# Designing a helical minibinder against Cmr5

The binding site on Cmr5, a type III-B CRISPR-associated protein from a Candidatus Hydrothermota bacterium, mixes tryptophans and aliphatic side chains with many acidic and basic ones. A binder has to cover the greasy patches while leaving the neighboring charges either paired or exposed to water.

Target sequence: MRRSERVSWNLGLKNYRRVKMAKIESLEQVRAKHAWEFIESIDKNFDKIASLTRRLPAMLLTSGLGQTVAFCLSKDEGKTVIDNIAKHLSEVTGIEGITCGNDLLEKIKGSNHETYIIFSRETLKYVTWLKRLIEAQTEE

Starting binder, two helices joined by a loop: DYKELFFEILDKYADYVVERIDKLWEEVEKQGITPEGVEKFDEIALKLMDEYGEEAVQFFKEVKKNQ

This is the structural model for those sequences.
């Protein structure tokens, strides 16, 4: 290994730790912020939205993203939740053309498997924050 | 205002977790950096970051409950 490559490898390890920590912390705070703001904005159907949201993490794990999105779109309170999820996904991934749950469903249908995995993982992380904050505000 | 309280709590927990992760990295450096040591560090660091979300919300719930 050349001296310049060895120095680059050491700088890569230092940057790896810093970049990894900043990315993890930044994404968690963005998820928490978006989730709080969504819950704060709910002016009707809170109990139905809360009930659905508590189920979403498990539904994603058992039925997958596509079926979960389609299920949410079939219900008025589900449309409210999935529209917010779509907005969050667009903002954090930078992927265009997603402004609502119907856009998300169409994007999922046309996506390659890498994009599908990115959306599935981010959706799971985000709805986990939604569930946490819903539970914190409804006092168990 | 509960929003401000929550994000103050979240920020303090994030700072605390970063301190713990920095100490874990110092141990990796002392033992000599290896691929196995980095992998174990990553596993523990990710677990700590996930736990801070749960702990921040639990503490927020306790503060809210006591008001």
């Amino acid at each position: 290994m050349r001296r310049s490559e060895r120095v680059s490898w050491n700088l890569g390890l230092k940057n790896y730790r810093r970049v990894k920590m900043a990315k993890i912390e930044s994404l968690e705070q963005v998820r928490a912020k978006h989730a709080w703001e969504f819950i704060e904005s709910i002016d009707k159907n809170f109990d139905k939205i809360a009930s659905l949201t508590r189920r979403l993490p498990a539904m994603l794990l058992t039925s997958g993203l596509g079926q979960t999105v389609a299920f949410c779109l079939s219900k008025d309170e589900g449309k409210t939740v999935i529209d917010n999820i779509a907005k969050h996904l667009s903002e954090v991934t930078g992927i265009e053309g997603i402004t609502c749950g119907n856009d998300l469903l169409e994007k999922i249908k046309g996506s390659n498997h890498e994009t599908y995995i990115i959306f599935s993982r981010e959706t799971l992380k985000y709805v986990t924050w939604l569930k946490r904050l819903i539970e914190a505000q409804t006092e168990e | 205002d509960y929003k401000e309280l929550f994000f103050e709590i979240l920020d303090k927990y994030a700072d605390y977790v970063v301190e713990r992760i920095d100490k874990l990295w110092e141990e990796v450096e002392k033992q000599g950096i290896t691929p196995e040591g980095v992998e174990k560090f990553d596993e523990i660091a990710l677990k700590l970051m996930d736990e801070y979300g749960e702990e921040a919300v639990q503490f927020f719930k306790e503060v809210k409950k006591n008001q």

Every structure here was predicted, and every binding outcome was inferred from those models rather than measured. Each mutant was built from and compared with the reference, meaning the best design up to that point. All changes were in the binder.

## I33L, D42K and K64E

This mutant was predicted to bind more weakly, and it had no reliable placement on the target. Loop residue I33 had touched target L13, while on helix 2, D42 had paired with target K20 and K64 had hydrogen-bonded to the backbone of target A136. Both charge reversals plausibly removed useful partners, but their effects could not be separated.

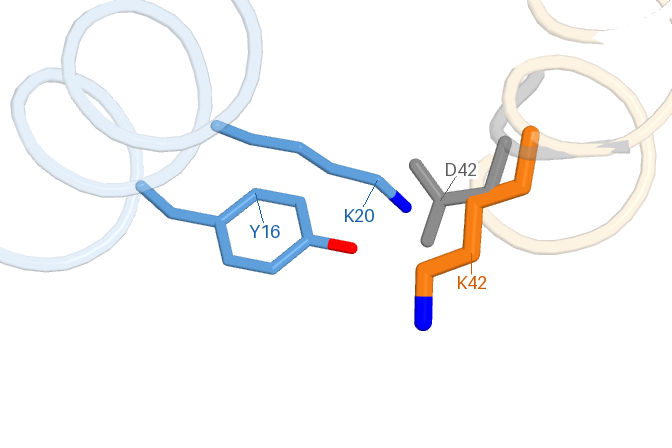
D42K near target Y16 and K20, with the mutant laid onto the earlier pose, the old side chain gray, the new one orange and target residues blue. Each close-up shows one of several predicted models, with close polar atoms joined by dashes; the discussion ignores those that don't recur across predictions.

## D11N

D11N was predicted to boost binding and became the reference. On helix 1, the aspartate had only grazed target Q29, whereas asparagine, which can donate as well as accept, formed a hydrogen bond with it. That may have outweighed the loss of salt bridges to target K20 and R132 elsewhere.

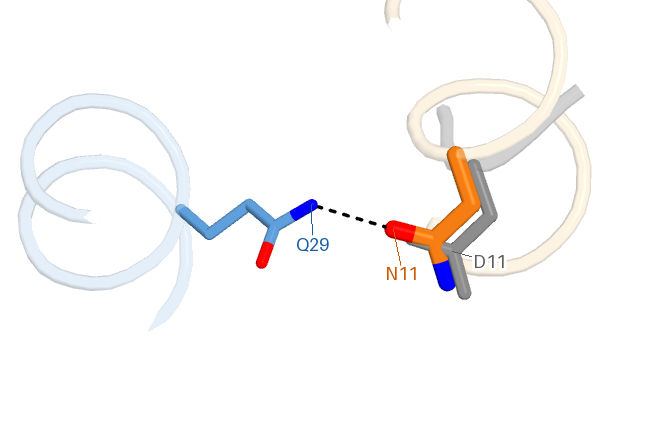
D11N beside target Q29.

## V18A, T34I and Y52S

Together these ranked far lower, leaving the binding mode uncertain. V18 and T34 had only brushed target E25 and W9, but Y52 on helix 2 had rested against target E28. Shrinking two side chains may have removed too much supporting bulk.

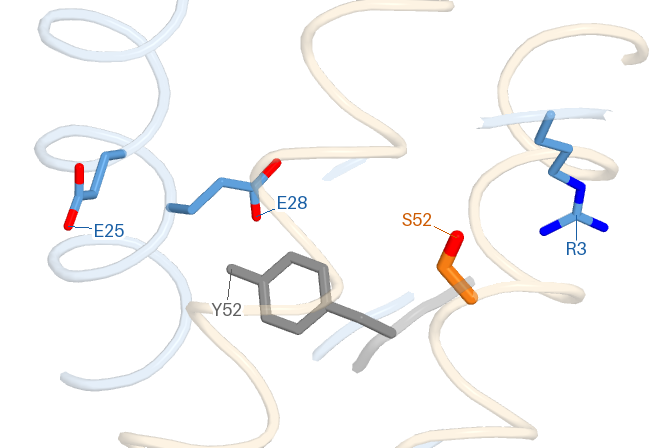
Y52S with target R3, E25 and E28.

## L10M and F60Y

The double mutant was a much poorer predicted binder and could not be placed with confidence. L10 had lain against target W129, and F60 against target W36. A more flexible chain and an added hydroxyl may have suited these hydrophobic contacts badly, though either could have been responsible.

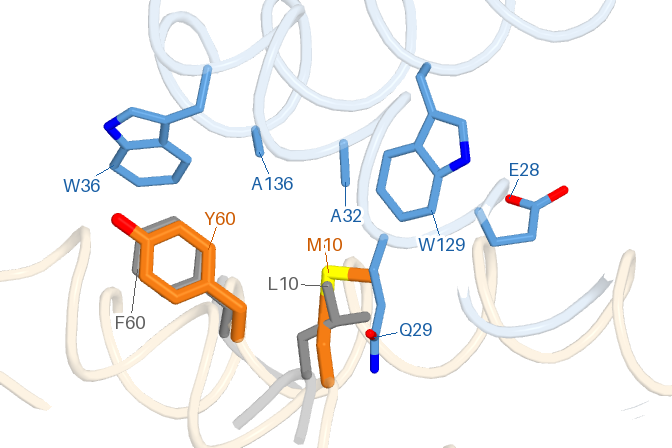
L10M and F60Y around target Q29, A32, W36 and W129.

## Y2L

Y2L was expected to hurt binding. Near the start of helix 1, the tyrosine had leaned on target W36, which leucine scarcely reached. The broad aromatic ring probably covered the indole better.

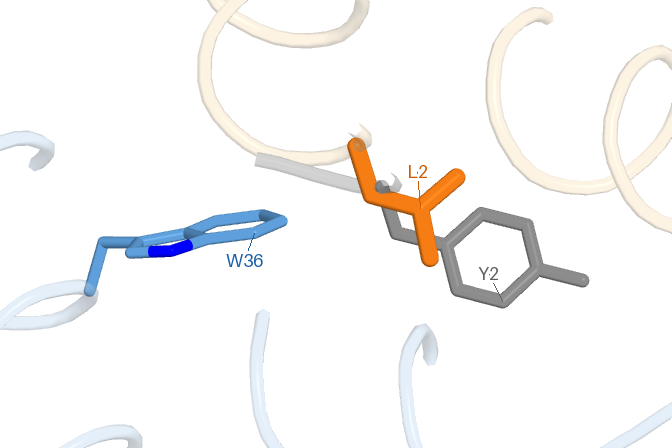
Y2L next to target W36.

## L46R and G53Y

These changes were predicted to diminish binding sharply, and no trustworthy complex emerged. On helix 2, L46 had been just within reach of target I24, and G53 of target W129 and R132. A charge beside the isoleucine, or a large ring where there had been no side chain, may have prevented close approach.

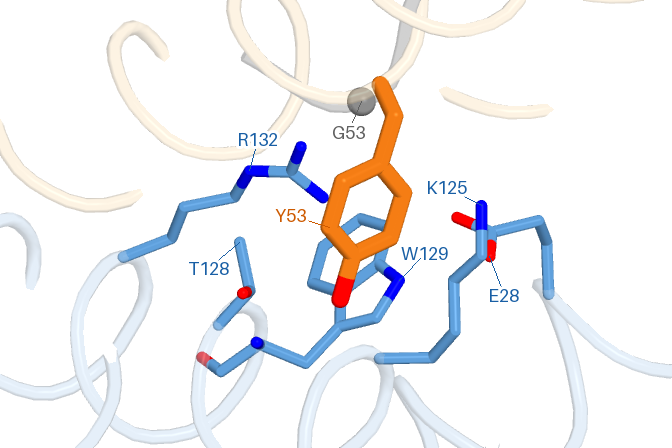
G53Y near target E28, W129 and R132, with the mutant laid onto the earlier pose.

## V18L, G53N and F59K

This mutant was predicted to bind far more tightly and replaced the reference. Where valine had skimmed target E25, the longer L18 reached target M21, A22 and E25. N53 hydrogen-bonded to target E28 and nestled against W129, suggesting room there for a modest polar side chain. Position 59 made no lasting contact before or after, and binder D42 regained its salt bridge to target K20. The credit could not be divided among the three changes.

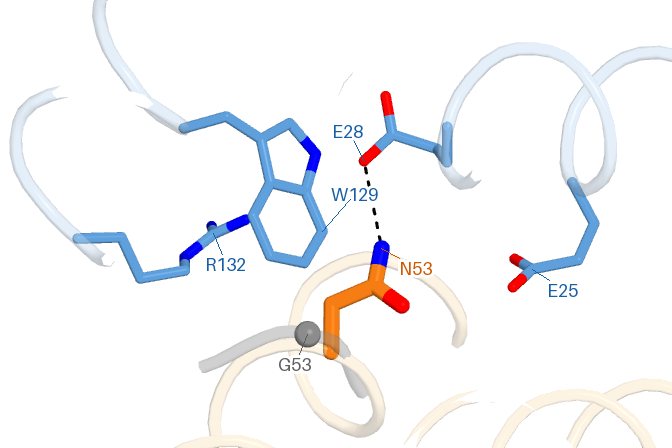
G53N among target E25, E28, W129 and R132.

## D15K and K61V

The pair ranked higher and was carried forward. Position 15 had no persistent target contact in either form, and V61 touched target A136 as lysine had. The contacts did not explain the gain, although a nonpolar valine is a natural neighbor for alanine, and K15 removed a negative charge from the vicinity of target E25.

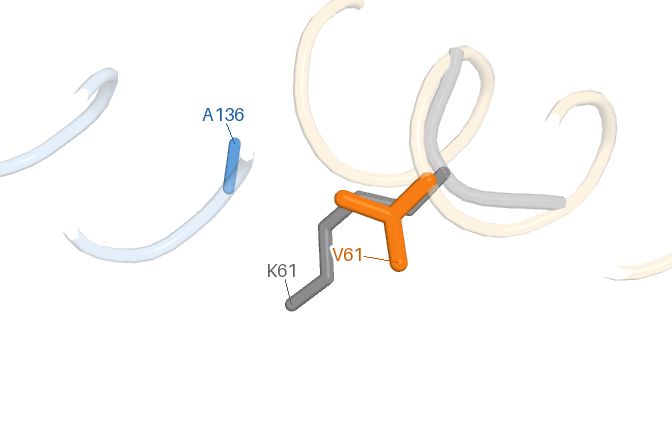
K61V beside target A136.

## Y2L and A14L

This combination was predicted to bind more weakly. L2 still met target W36, but position 14 on helix 1 traded its contact with target E25 for E28 and Q29. Salt bridges to target R17, R18 and E40 disappeared, hinting that the larger side chain had shifted the interface.

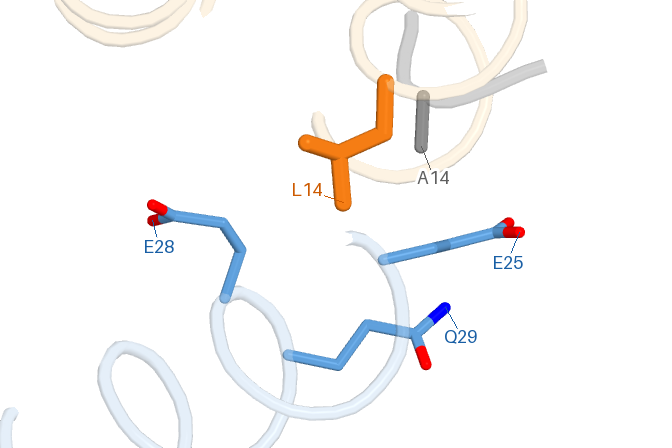
A14L with target E25, E28 and Q29.

## M49F and E54D

Predicted binding was essentially unchanged, so the reference stayed. On helix 2, F49 covered target M21, I24 and E25 just as methionine had. The shorter D54 kept the salt bridge to target R132 but no longer lay along its side chain.

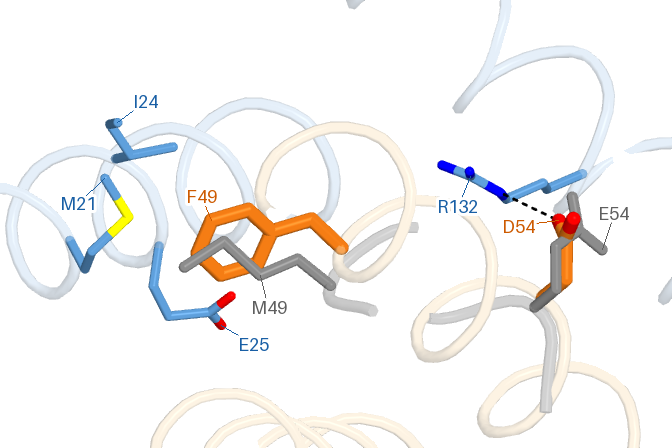
M49F and E54D with target M21, I24, E25 and R132.

## A14L, M49F and E54D

The triple mutant ranked about level with the reference and was not adopted. L14 kept target E25 while adding E28 and Q29, F49 lost target M21, and D54 still paired with target R132. Gains and losses may have cancelled.

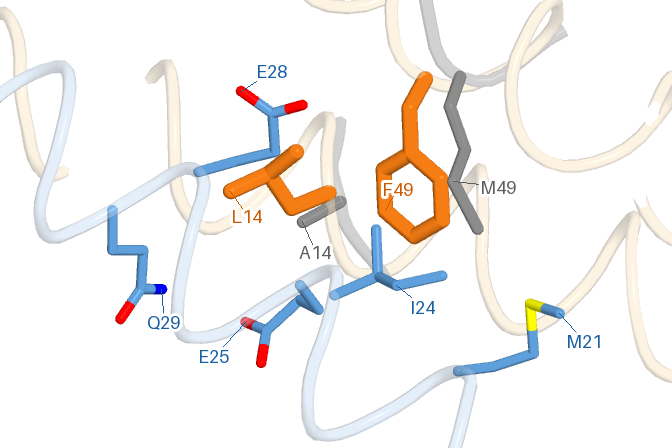
M49F and A14L with target M21, I24, E25, E28 and Q29.

## F41G and A45M

These helix 2 changes were expected to hurt binding badly. F41 had covered target R17 and M21, and glycine held neither, while M45 merely kept alanine's contact with M21. Losing the ring was the likelier cause, especially as glycine also tends to destabilize helices.

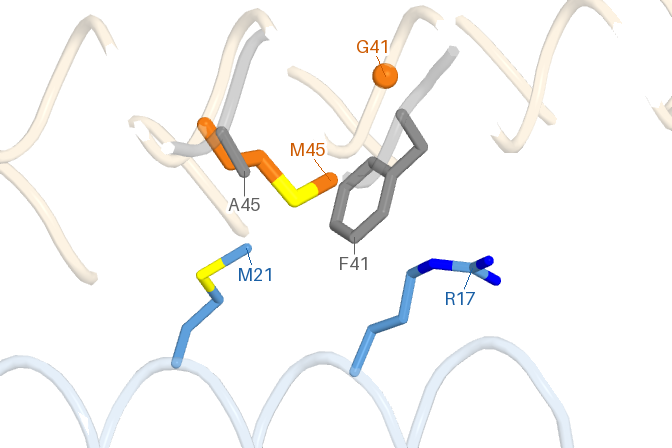
A45M and F41G with target R17 and M21.

## A14L

On its own, A14L made a poorer predicted binder. Leucine again exchanged target E25 for E28 and Q29, and the salt bridge from binder D22 to target R18 broke. Extra bulk against this polar stretch apparently disturbed contacts further along the helix, a cost the preceding mutant with L14 had seemingly avoided or offset.

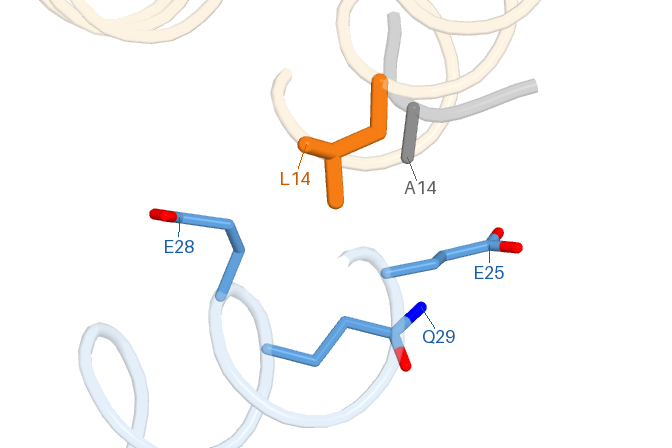
A14L facing target E25, E28 and Q29.

## F41Y and E54D

This pair was predicted to boost binding and became the reference. Y41 stayed against target M21 but no longer touched R17, and D54 retained the salt bridge to target R132. No new contact accounted for the gain. E54D had appeared in two neutral mutants, which pointed toward the tyrosine without isolating it.

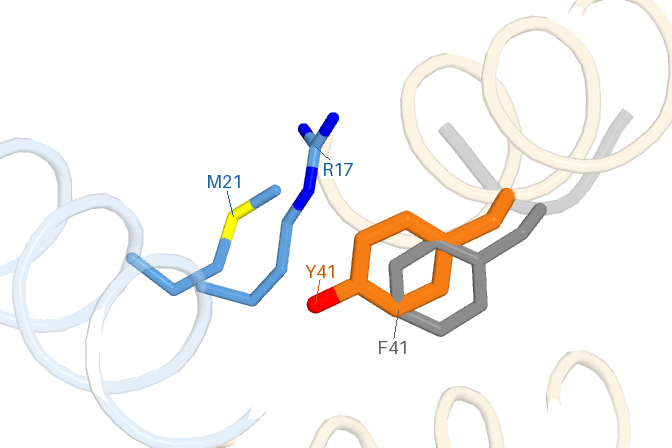
F41Y near target R17 and M21.

## K3E, I21L and D22E

The mutant ranked much lower. On helix 1, K3 had paired with target E37. Its replacement, E3, found target K33 and still touched W36, but sat close to the like charges of E37 and E40, a plausible source of repulsion. L21 kept target M21 and E22 kept the salt bridge to target R18, although binder contacts with target K14 and A22 were lost.

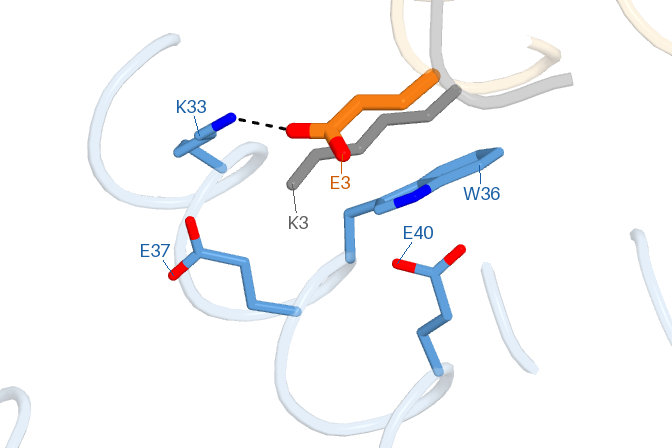
K3E among target K33, W36, E37 and E40.

## E8S and A14L

These changes were predicted to diminish binding. Position 8 had no stable target contact either way. L14 touched target E25, E28 and Q29, yet binder L18 lost target A22 and binder D22 lost target R18. That salt bridge was lost in every lower-ranking A14L mutant, consistent with leucine displacing the helix.

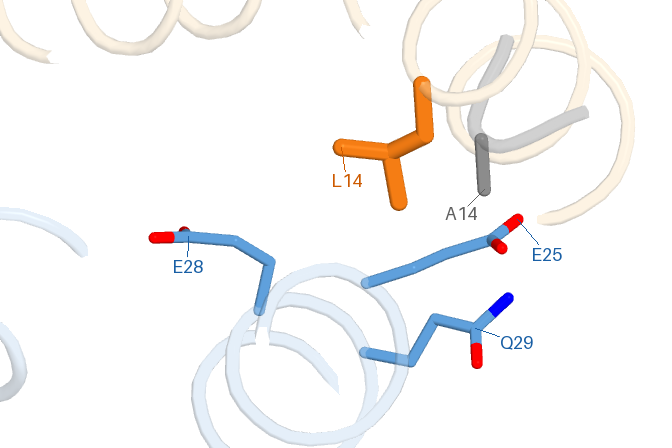
A14L alongside target E25, E28 and Q29.

## The final design

The best design carried D11N, D15K, V18L, F41Y, G53N, E54D, F59K and K61V. It ranked far above the start and had a confidently predicted interface, although the N11 hydrogen bond was no longer among its contacts.

Final sequence: DYKELFFEILNKYAKYVLERIDKLWEEVEKQGITPEGVEKYDEIALKLMDEYNDEAVQKFVEVKKNQ

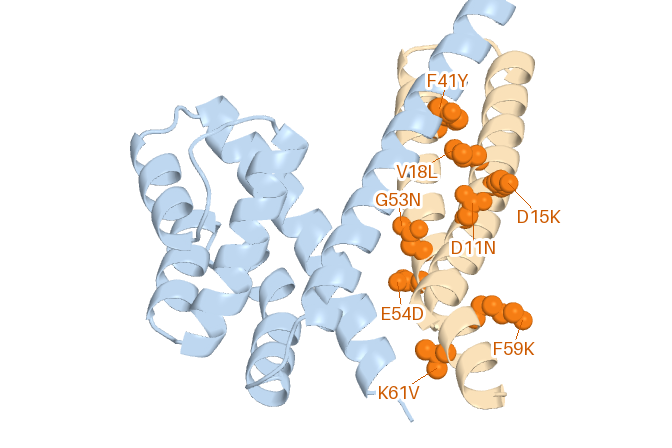
The final complex, with the target pale blue, the binder pale orange and side chains that differ from the start as orange spheres.

## What the target wants

The predictions favored covering two hydrophobic regions. At one, binder Y2, F6, F7 and F60 surrounded target W36 with aromatic rings, while L10 met target W129. At the other, binder L18, I21, Y41, A45 and M49 gathered around target M21, with L46 against target I24. Between them, the models preferred a small residue at binder position 14 and neutral amides at 11 and 53.

Around the edges they favored complementary charges: binder K3 for target E37, and acidic binder residues at 22, 26, 42 and 54 for target R18, K14, R17/K20 and R132, respectively.

Leucine at binder position 2 or 14 was disfavored even alone. Judging from combined changes only, the predictions also argued against reversing the charge at 3 or 42, removing the ring at 41, placing arginine at 46 or tyrosine at 53, and altering L10 and F60 together.